Substitutions in a minibinder against a bacterial Rrf2 family transcriptional regulator

The target was a bacterial transcriptional regulator of the Rrf2 family.

Target sequence: MVLNIGTMRLTKKAEYAIRAMIALGRAGDQPVTIQRIATSQGLPKKFLEQILLALKAQGLVESHAGPHGGYRLARPTESISLADILNAVGDRLASRAGKRSRSSTGSSTLETLLEDIRRCVSAKTRQISLAQLCENSTTEKQVEELMWYI

Starting binder sequence: SRALARRLYNMTMRRAEALAAQGDFTGTPSQQEDRFEMLAEDVIYELIPDDFEADAYIEISLRRFRRYLEALAQ

Every structure here, and every gain, loss or lack of change in binding, was estimated by computation rather than measured.

The first candidate, Asp34→Gln/Asp50→Glu, was predicted to destabilize the complex. Asp34, in binder helix 2, had formed a salt bridge with target Lys12 and a hydrogen bond with target Tyr16, while loop residue Asp50 only grazed the target. The candidate could not be placed reliably, perhaps because neutral glutamine cannot keep that charge pair. The starting design remained the template.

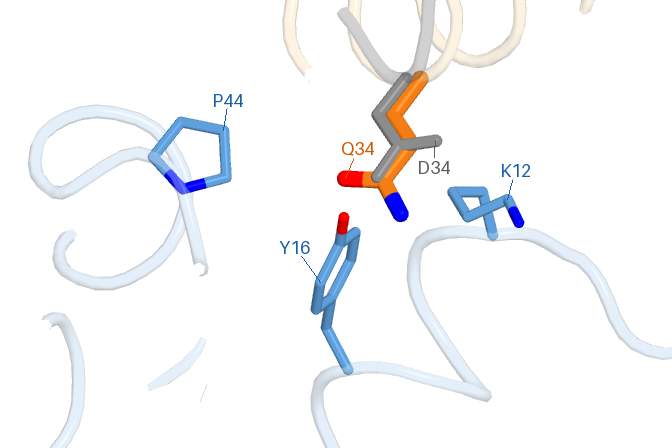
Asp34→Gln overlaid on the template's pose near target Lys12 and Tyr16, with the old side chain gray, the new one orange and target residues blue. These views use one predicted model apiece and draw its polar contacts as dashes; only those that persist from model to model count as bonds in the text.

With Ala3→Glu/Met38→Tyr, computed binding went up. Met38, in helix 2, had rested against target Lys12, Lys13 and Phe47. Tyrosine kept those contacts, reached target Tyr16 and hydrogen-bonded to target Gln50. Binder Leu19 and Leu39 also met target Phe47, although Asp24 lost its salt bridge to target Lys46 and Asp34 let go of target Tyr16. Position 3 made no lasting contact, so a ring lying among aromatic groups and lysine stems was the likelier cause. This became the template.

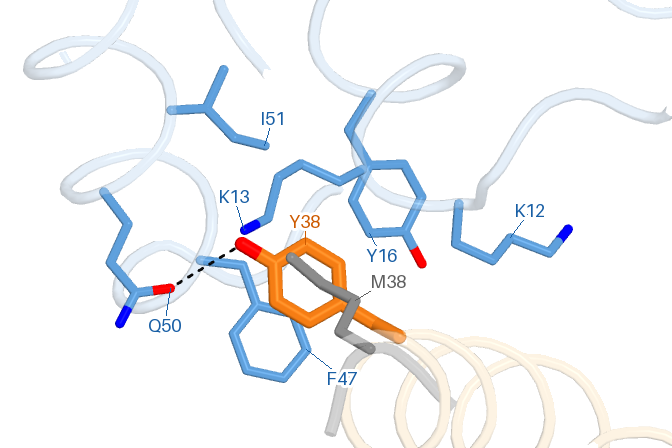
Met38→Tyr among target Lys12, Lys13, Tyr16, Phe47 and Gln50.

Arg35→Lys/Asp55→Glu lowered computed binding. Lysine lay against target Pro44 and Phe47 just as arginine had. In helix 3, however, Asp55 had paired with target Arg92, and the longer glutamate merely brushed target Met8 and Arg9. Keeping a charge did not keep its salt bridge, which may explain the decline.

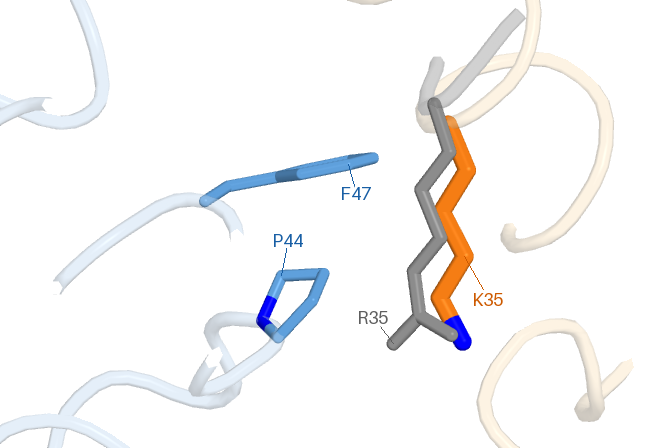
Arg35→Lys beside target Pro44 and Phe47.

A large destabilization was predicted for Glu41→Ala/Phe52→Leu. Glu41, in helix 2, had touched target Thr11 and Lys12 and hydrogen-bonded to the latter's backbone, and Phe52, in helix 3, had leaned on target Asn4. No dependable binding arrangement emerged. Alanine's side chain cannot accept a hydrogen bond and leucine offers less surface than phenylalanine, so either could have contributed.

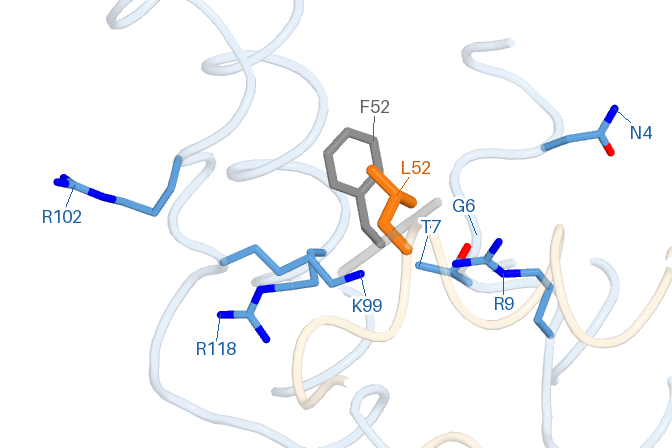
Phe52→Leu with target Asn4, Thr7, Arg9 and Arg118.

Computed binding went down with Gln22→Asp/Asp24→Ser. The new Asp22, in helix 1, turned a glancing contact with target Lys46 into a salt bridge, while serine in the adjoining loop nearly lost the contact Asp24 had made with that lysine. Moving the charge apparently did not repay what was given up.

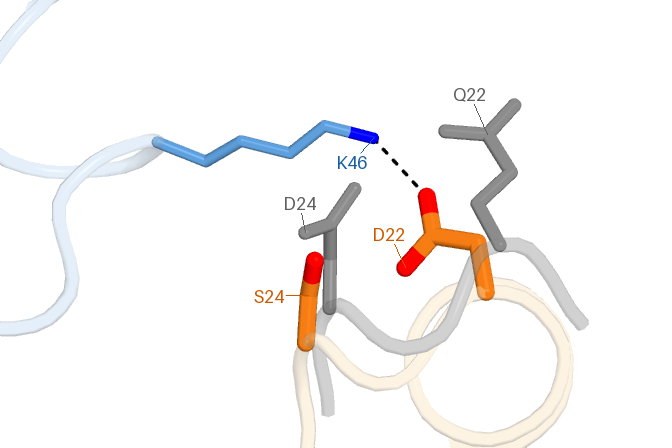
Gln22→Asp and Asp24→Ser around target Lys46.

Arg35→Lys/Tyr38→Ile was predicted to destabilize the complex strongly. Position 35 kept its partners, but isoleucine reached only target Lys12 and Phe47, giving up Lys13, Tyr16 and Gln50. Polar contacts gained by binder Asp24, Asp34 and Glu41 did not compensate. A short, branched side chain probably could not span the surface the ring had covered.

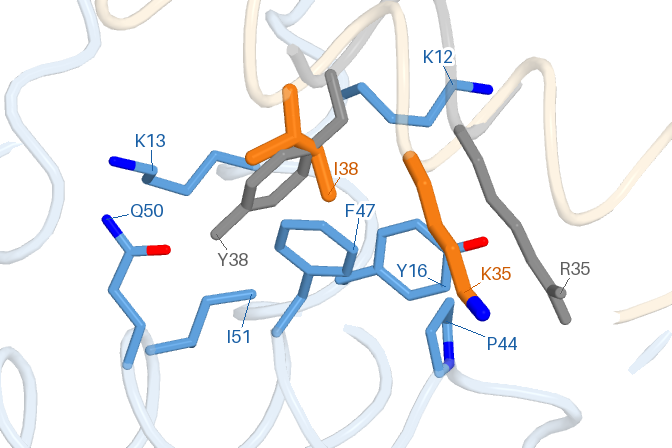
Tyr38→Ile and Arg35→Lys with target Lys12, Lys13, Tyr16, Pro44 and Phe47.

For Tyr38→Arg/Leu39→Phe/Phe52→Asp, computed binding fell sharply, and the binder's placement became uncertain. Arginine would bring positive charge next to target Lys12 and Lys13, a plausible source of repulsion. The candidate also enlarged Leu39 against target Phe47 and removed the ring that had met target Asn4, so the causes could not be separated.

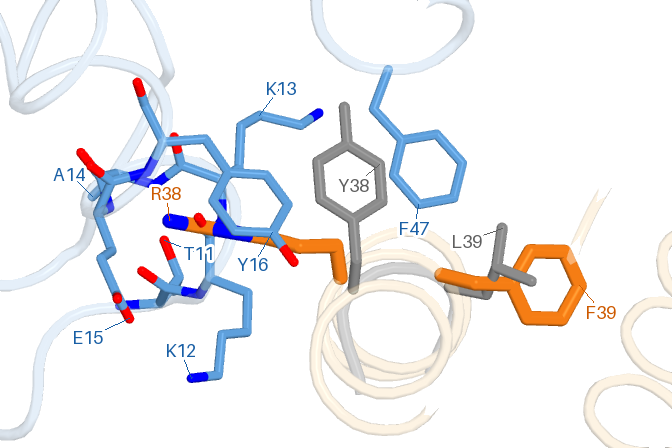
Tyr38→Arg and Leu39→Phe overlaid on the template's pose near target Lys12, Lys13 and Phe47.

Asp50→Leu/Asp55→Phe brought a steep drop in computed binding, with no trustworthy model of the complex. Asp50 had only skimmed target Lys99, but Asp55 had formed a salt bridge with target Arg92. Exchanging two acids for hydrophobic residues presumably suited this basic region poorly.

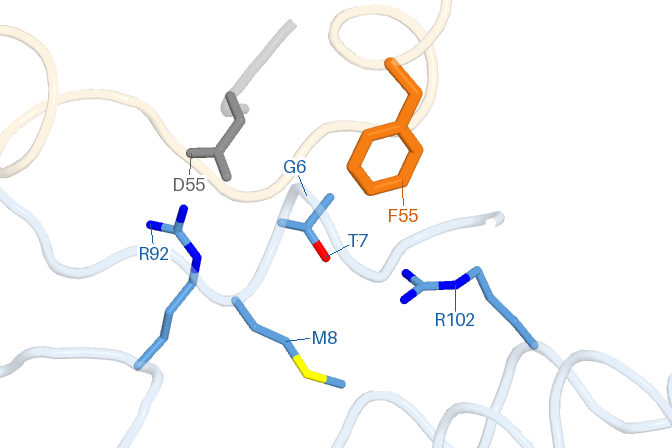
Asp55→Phe overlaid on the template's pose near target Thr7, Met8 and Arg92.

Asp34→Asn/Glu41→Gln was predicted to destabilize the complex severely. Both acids had engaged target Lys12, Asp34 through a salt bridge and Glu41 through a backbone hydrogen bond, and the candidate found no reliable position. Because the amides preserve size and shape, the result suggested that negative charge mattered at one or both sites.

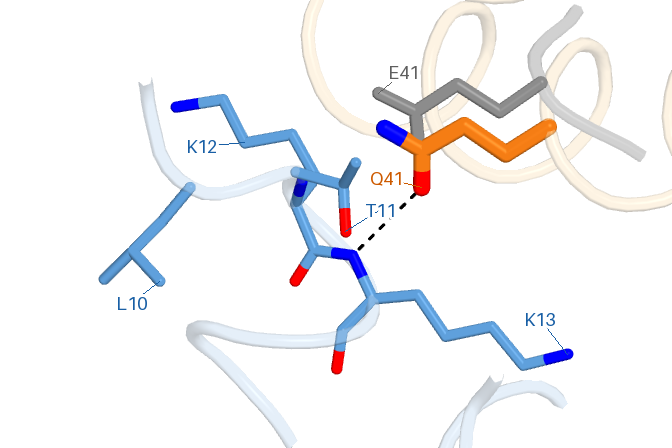
Glu41→Gln beside target Thr11, Lys12 and Lys13.

With Asp34→Trp/Arg35→Gln, computed binding decreased. Tryptophan spread across target Lys12, Glu15 and Tyr16, glutamine stayed against target Pro44 and Phe47, and binder Tyr38 picked up target Ile51. The salt bridge to Lys12 was gone, however, and the added surface seemed a poor substitute.

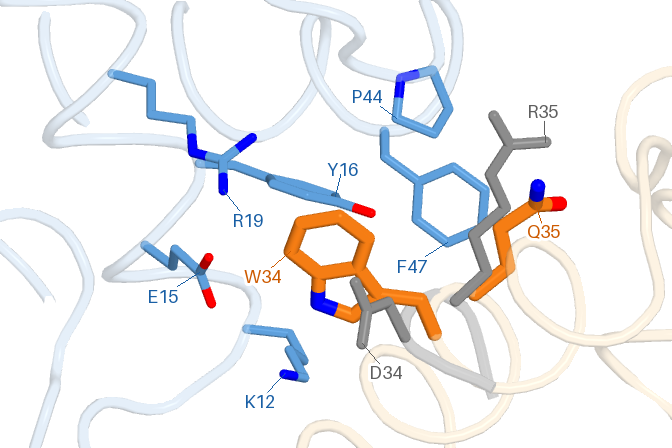
Asp34→Trp and Arg35→Gln with target Lys12, Glu15, Tyr16, Pro44 and Phe47.

Glu37→Tyr/Asp50→Arg sent computed binding far down and left the binder's position unresolved. Glu37, in helix 2, had lain against target Lys12, and Asp50 had been near target Lys99. A bulky ring might have crowded the first site, and a reversed charge might have been repelled at the second.

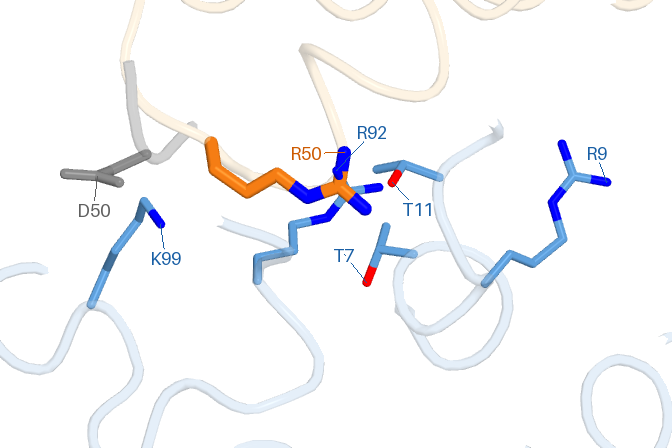
Asp50→Arg overlaid on the template's pose near target Arg9, Arg92 and Lys99.

Tyr38→Phe/Tyr45→Leu/Asp51→Ala left computed binding essentially unchanged. Phenylalanine covered the same target residues as tyrosine, plus Ile51, without the hydrogen bond to Gln50. Leu45 replaced a hydrogen bond to target Arg92 with simple contact, and Ala51 also came against that arginine. The ring at 38 thus seemed to matter more than its hydroxyl, though the other substitutions could have masked a cost. The template was retained.

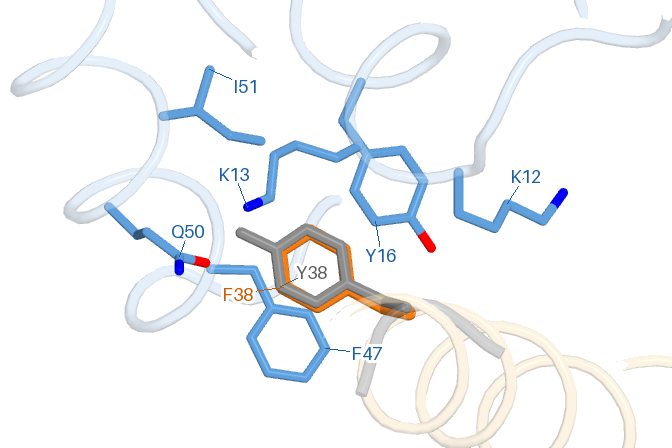
Tyr38→Phe among target Lys12, Lys13, Tyr16, Phe47, Gln50 and Ile51.

The prediction for Asp34→Trp/Asp42→Gly/Glu59→Asp was a major destabilization, with no credible placement. Asp34 and Asp42 had formed salt bridges with target Lys12 and Lys13 respectively, whereas Glu59 had no regular partner. Losing both bridges was a likely cause, and glycine may also have loosened helix 2.

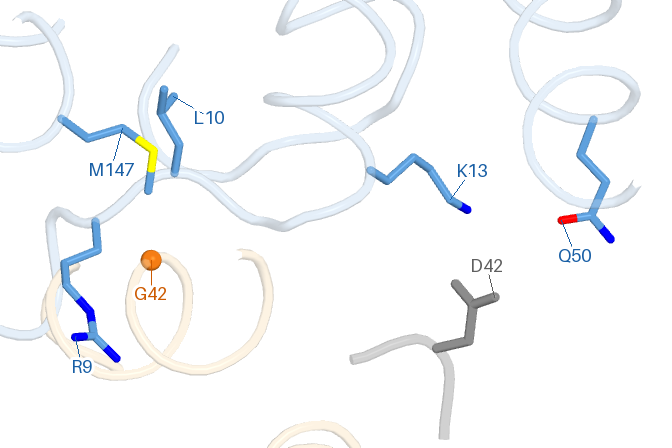
Asp42→Gly overlaid on the template's pose near target Arg9, Lys13 and Gln50.

Glu37→Gln/Leu39→Ile was predicted to stabilize the complex. Glutamine still rested on target Lys12 and isoleucine on target Phe47, while binder Glu41 lost its close fit against Lys12. These contacts did not explain the gain, though they suggested that position 37 needed no charge. Both substitutions entered the template.

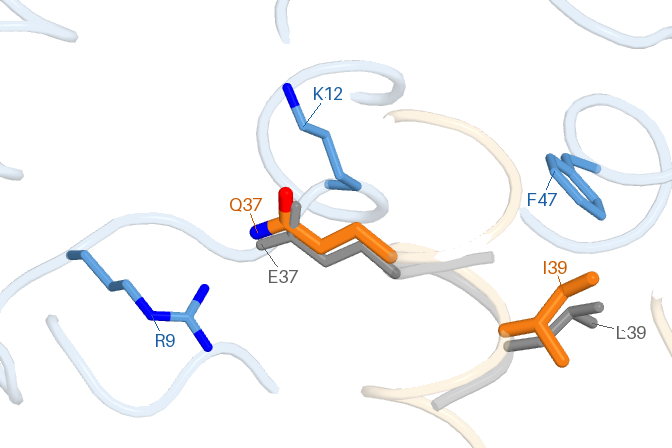
Glu37→Gln and Leu39→Ile with target Arg9, Lys12 and Phe47.

Computed binding declined with Glu41→Gln/Ile58→Phe. In this template Glu41 formed a salt bridge with target Arg9. Glutamine kept the contact with target Thr11 and the hydrogen bond to the target's Lys12 backbone, but Arg9 paired with binder Glu59 instead. Position 58, in helix 3, lost its faint contact with Arg9. The result again pointed to a preference for an acid at 41.

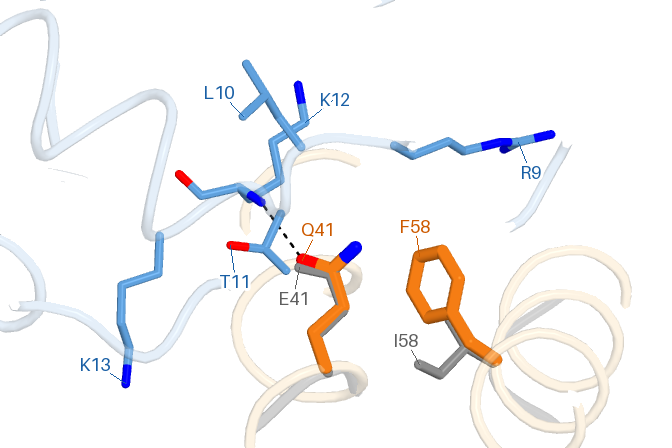
Glu41→Gln and Ile58→Phe with target Arg9, Thr11 and Lys12.

Asp24→Ser/Tyr38→Arg/Ala54→Ile greatly reduced computed binding, and no reliable complex was modelled. Asp24 had been only marginally in touch with target Lys46, and Ala54 had no consistent contact. Suspicion therefore fell mainly on replacing the central ring with a positive charge beside target Lys12 and Lys13.

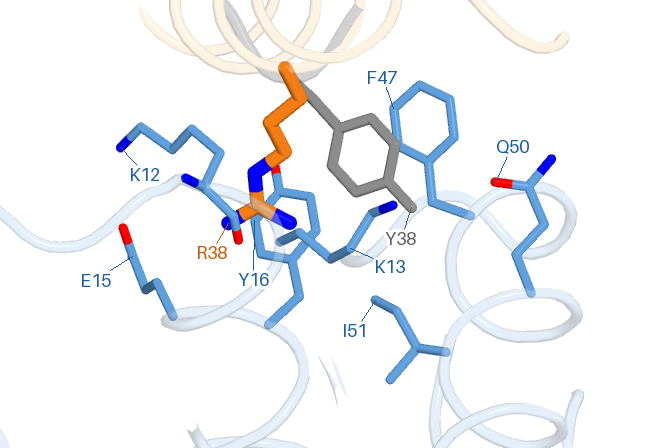
Tyr38→Arg overlaid on the template's pose near target Lys12, Lys13, Tyr16 and Phe47.

Computed binding rose with Ala16→Val/Glu33→Met/Arg35→Met. Binder positions 16 and 33 had no persistent target contact before or after. Methionine at 35 met target Pro44 and Phe47, as arginine had, but a flexible nonpolar chain plausibly suited those hydrophobic partners better. Effects of the other two on the binder's own fold could not be excluded. This candidate became the template.

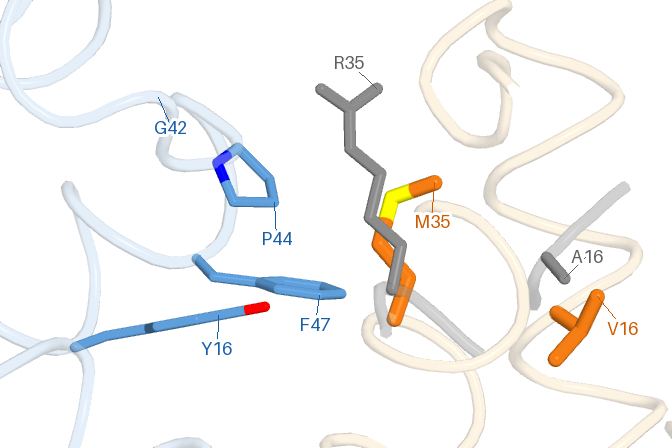
Arg35→Met and Ala16→Val with target Tyr16, Pro44 and Phe47.

Ser30→Pro/Pro49→Glu was predicted to destabilize the complex markedly. Position 30, in helix 2, stayed clear of the target, and loop position 49 lost only a light touch on target Arg92, yet the binder shifted on the target. Since proline restricts the backbone, adding one and removing another may have altered how the helices were presented.

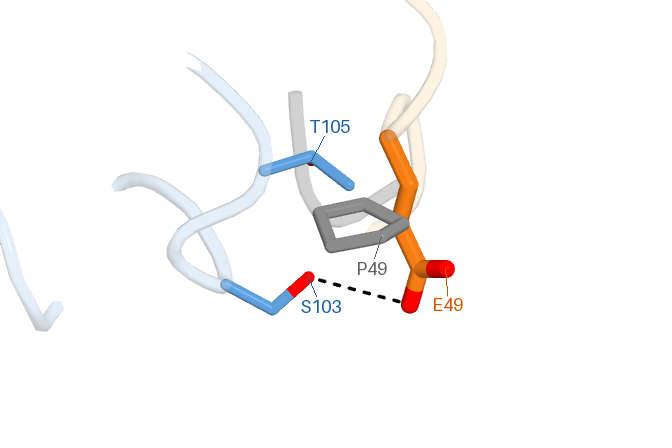
Pro49→Glu near target Ser103 and Thr105, with the old binder overlaid on the new pose.

With Met35→Glu/Tyr38→Arg, computed binding dropped steeply and the binder could not be positioned with confidence. Both residues had lain against target Phe47, with Met35 also covering target Pro44 and Tyr38 reaching target Lys12, Lys13 and Tyr16. Charges probably fitted badly on this shared nonpolar surface.

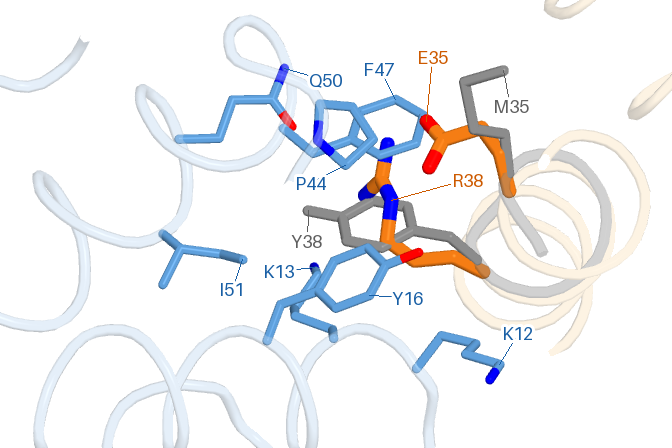
Met35→Glu and Tyr38→Arg overlaid on the template's pose near target Lys12, Lys13, Pro44 and Phe47.

The best design overall therefore carried Ala3→Glu/Ala16→Val/Glu33→Met/Arg35→Met/Glu37→Gln/Met38→Tyr/Leu39→Ile. Its interface was modelled with confidence, and its predicted binding was far better than that of the starting design.

Final binder sequence: SRELARRLYNMTMRRVEALAAQGDFTGTPSQQMDMFQYIAEDVIYELIPDDFEADAYIEISLRRFRRYLEALAQ

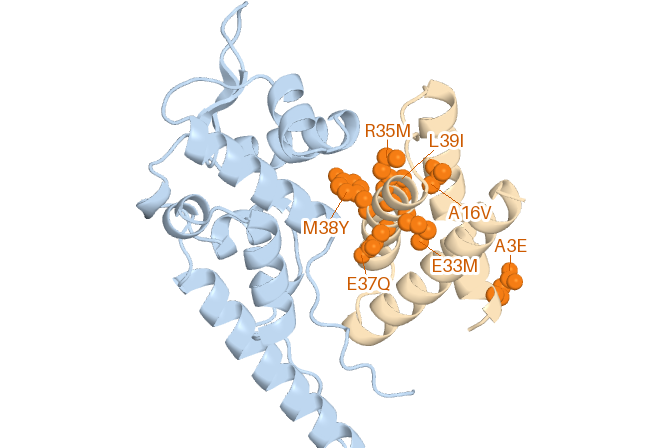
The whole final complex, with the target pale blue, the binder pale orange and side chains that differ from the start as orange spheres.

Taken together, the predictions favored a binder that covered target Phe47 with a hydrophobic cluster, carried mostly on helix 2. Position 38 called for an aromatic ring, tyrosine or probably phenylalanine, that also reached target Lys12, Lys13 and Tyr16; its hydrogen bond to target Gln50 was absent from the final model. Met35, Ile39 and Leu19 completed the cluster.

Around it, the predictions favored acids facing the target's basic residues: Asp34 for Lys12, Asp42 for Lys13, and Glu41 for Arg9 and the Lys12 backbone. Neutral glutamine served at 37. Farther along, binder Tyr45 and Asp51 met target Arg92, though both appeared replaceable, while Phe52 met target Arg118 and Asp55 paired with target Arg9.

The predictions disfavored arginine or isoleucine at 38, loss of the acids at 34, 41 and 42, replacement of Asp50, Phe52 or Asp55, and the proline changes at 30 and 49. Because every candidate combined substitutions, the preferences were best supported where they recurred, above all at 34, 38 and 41.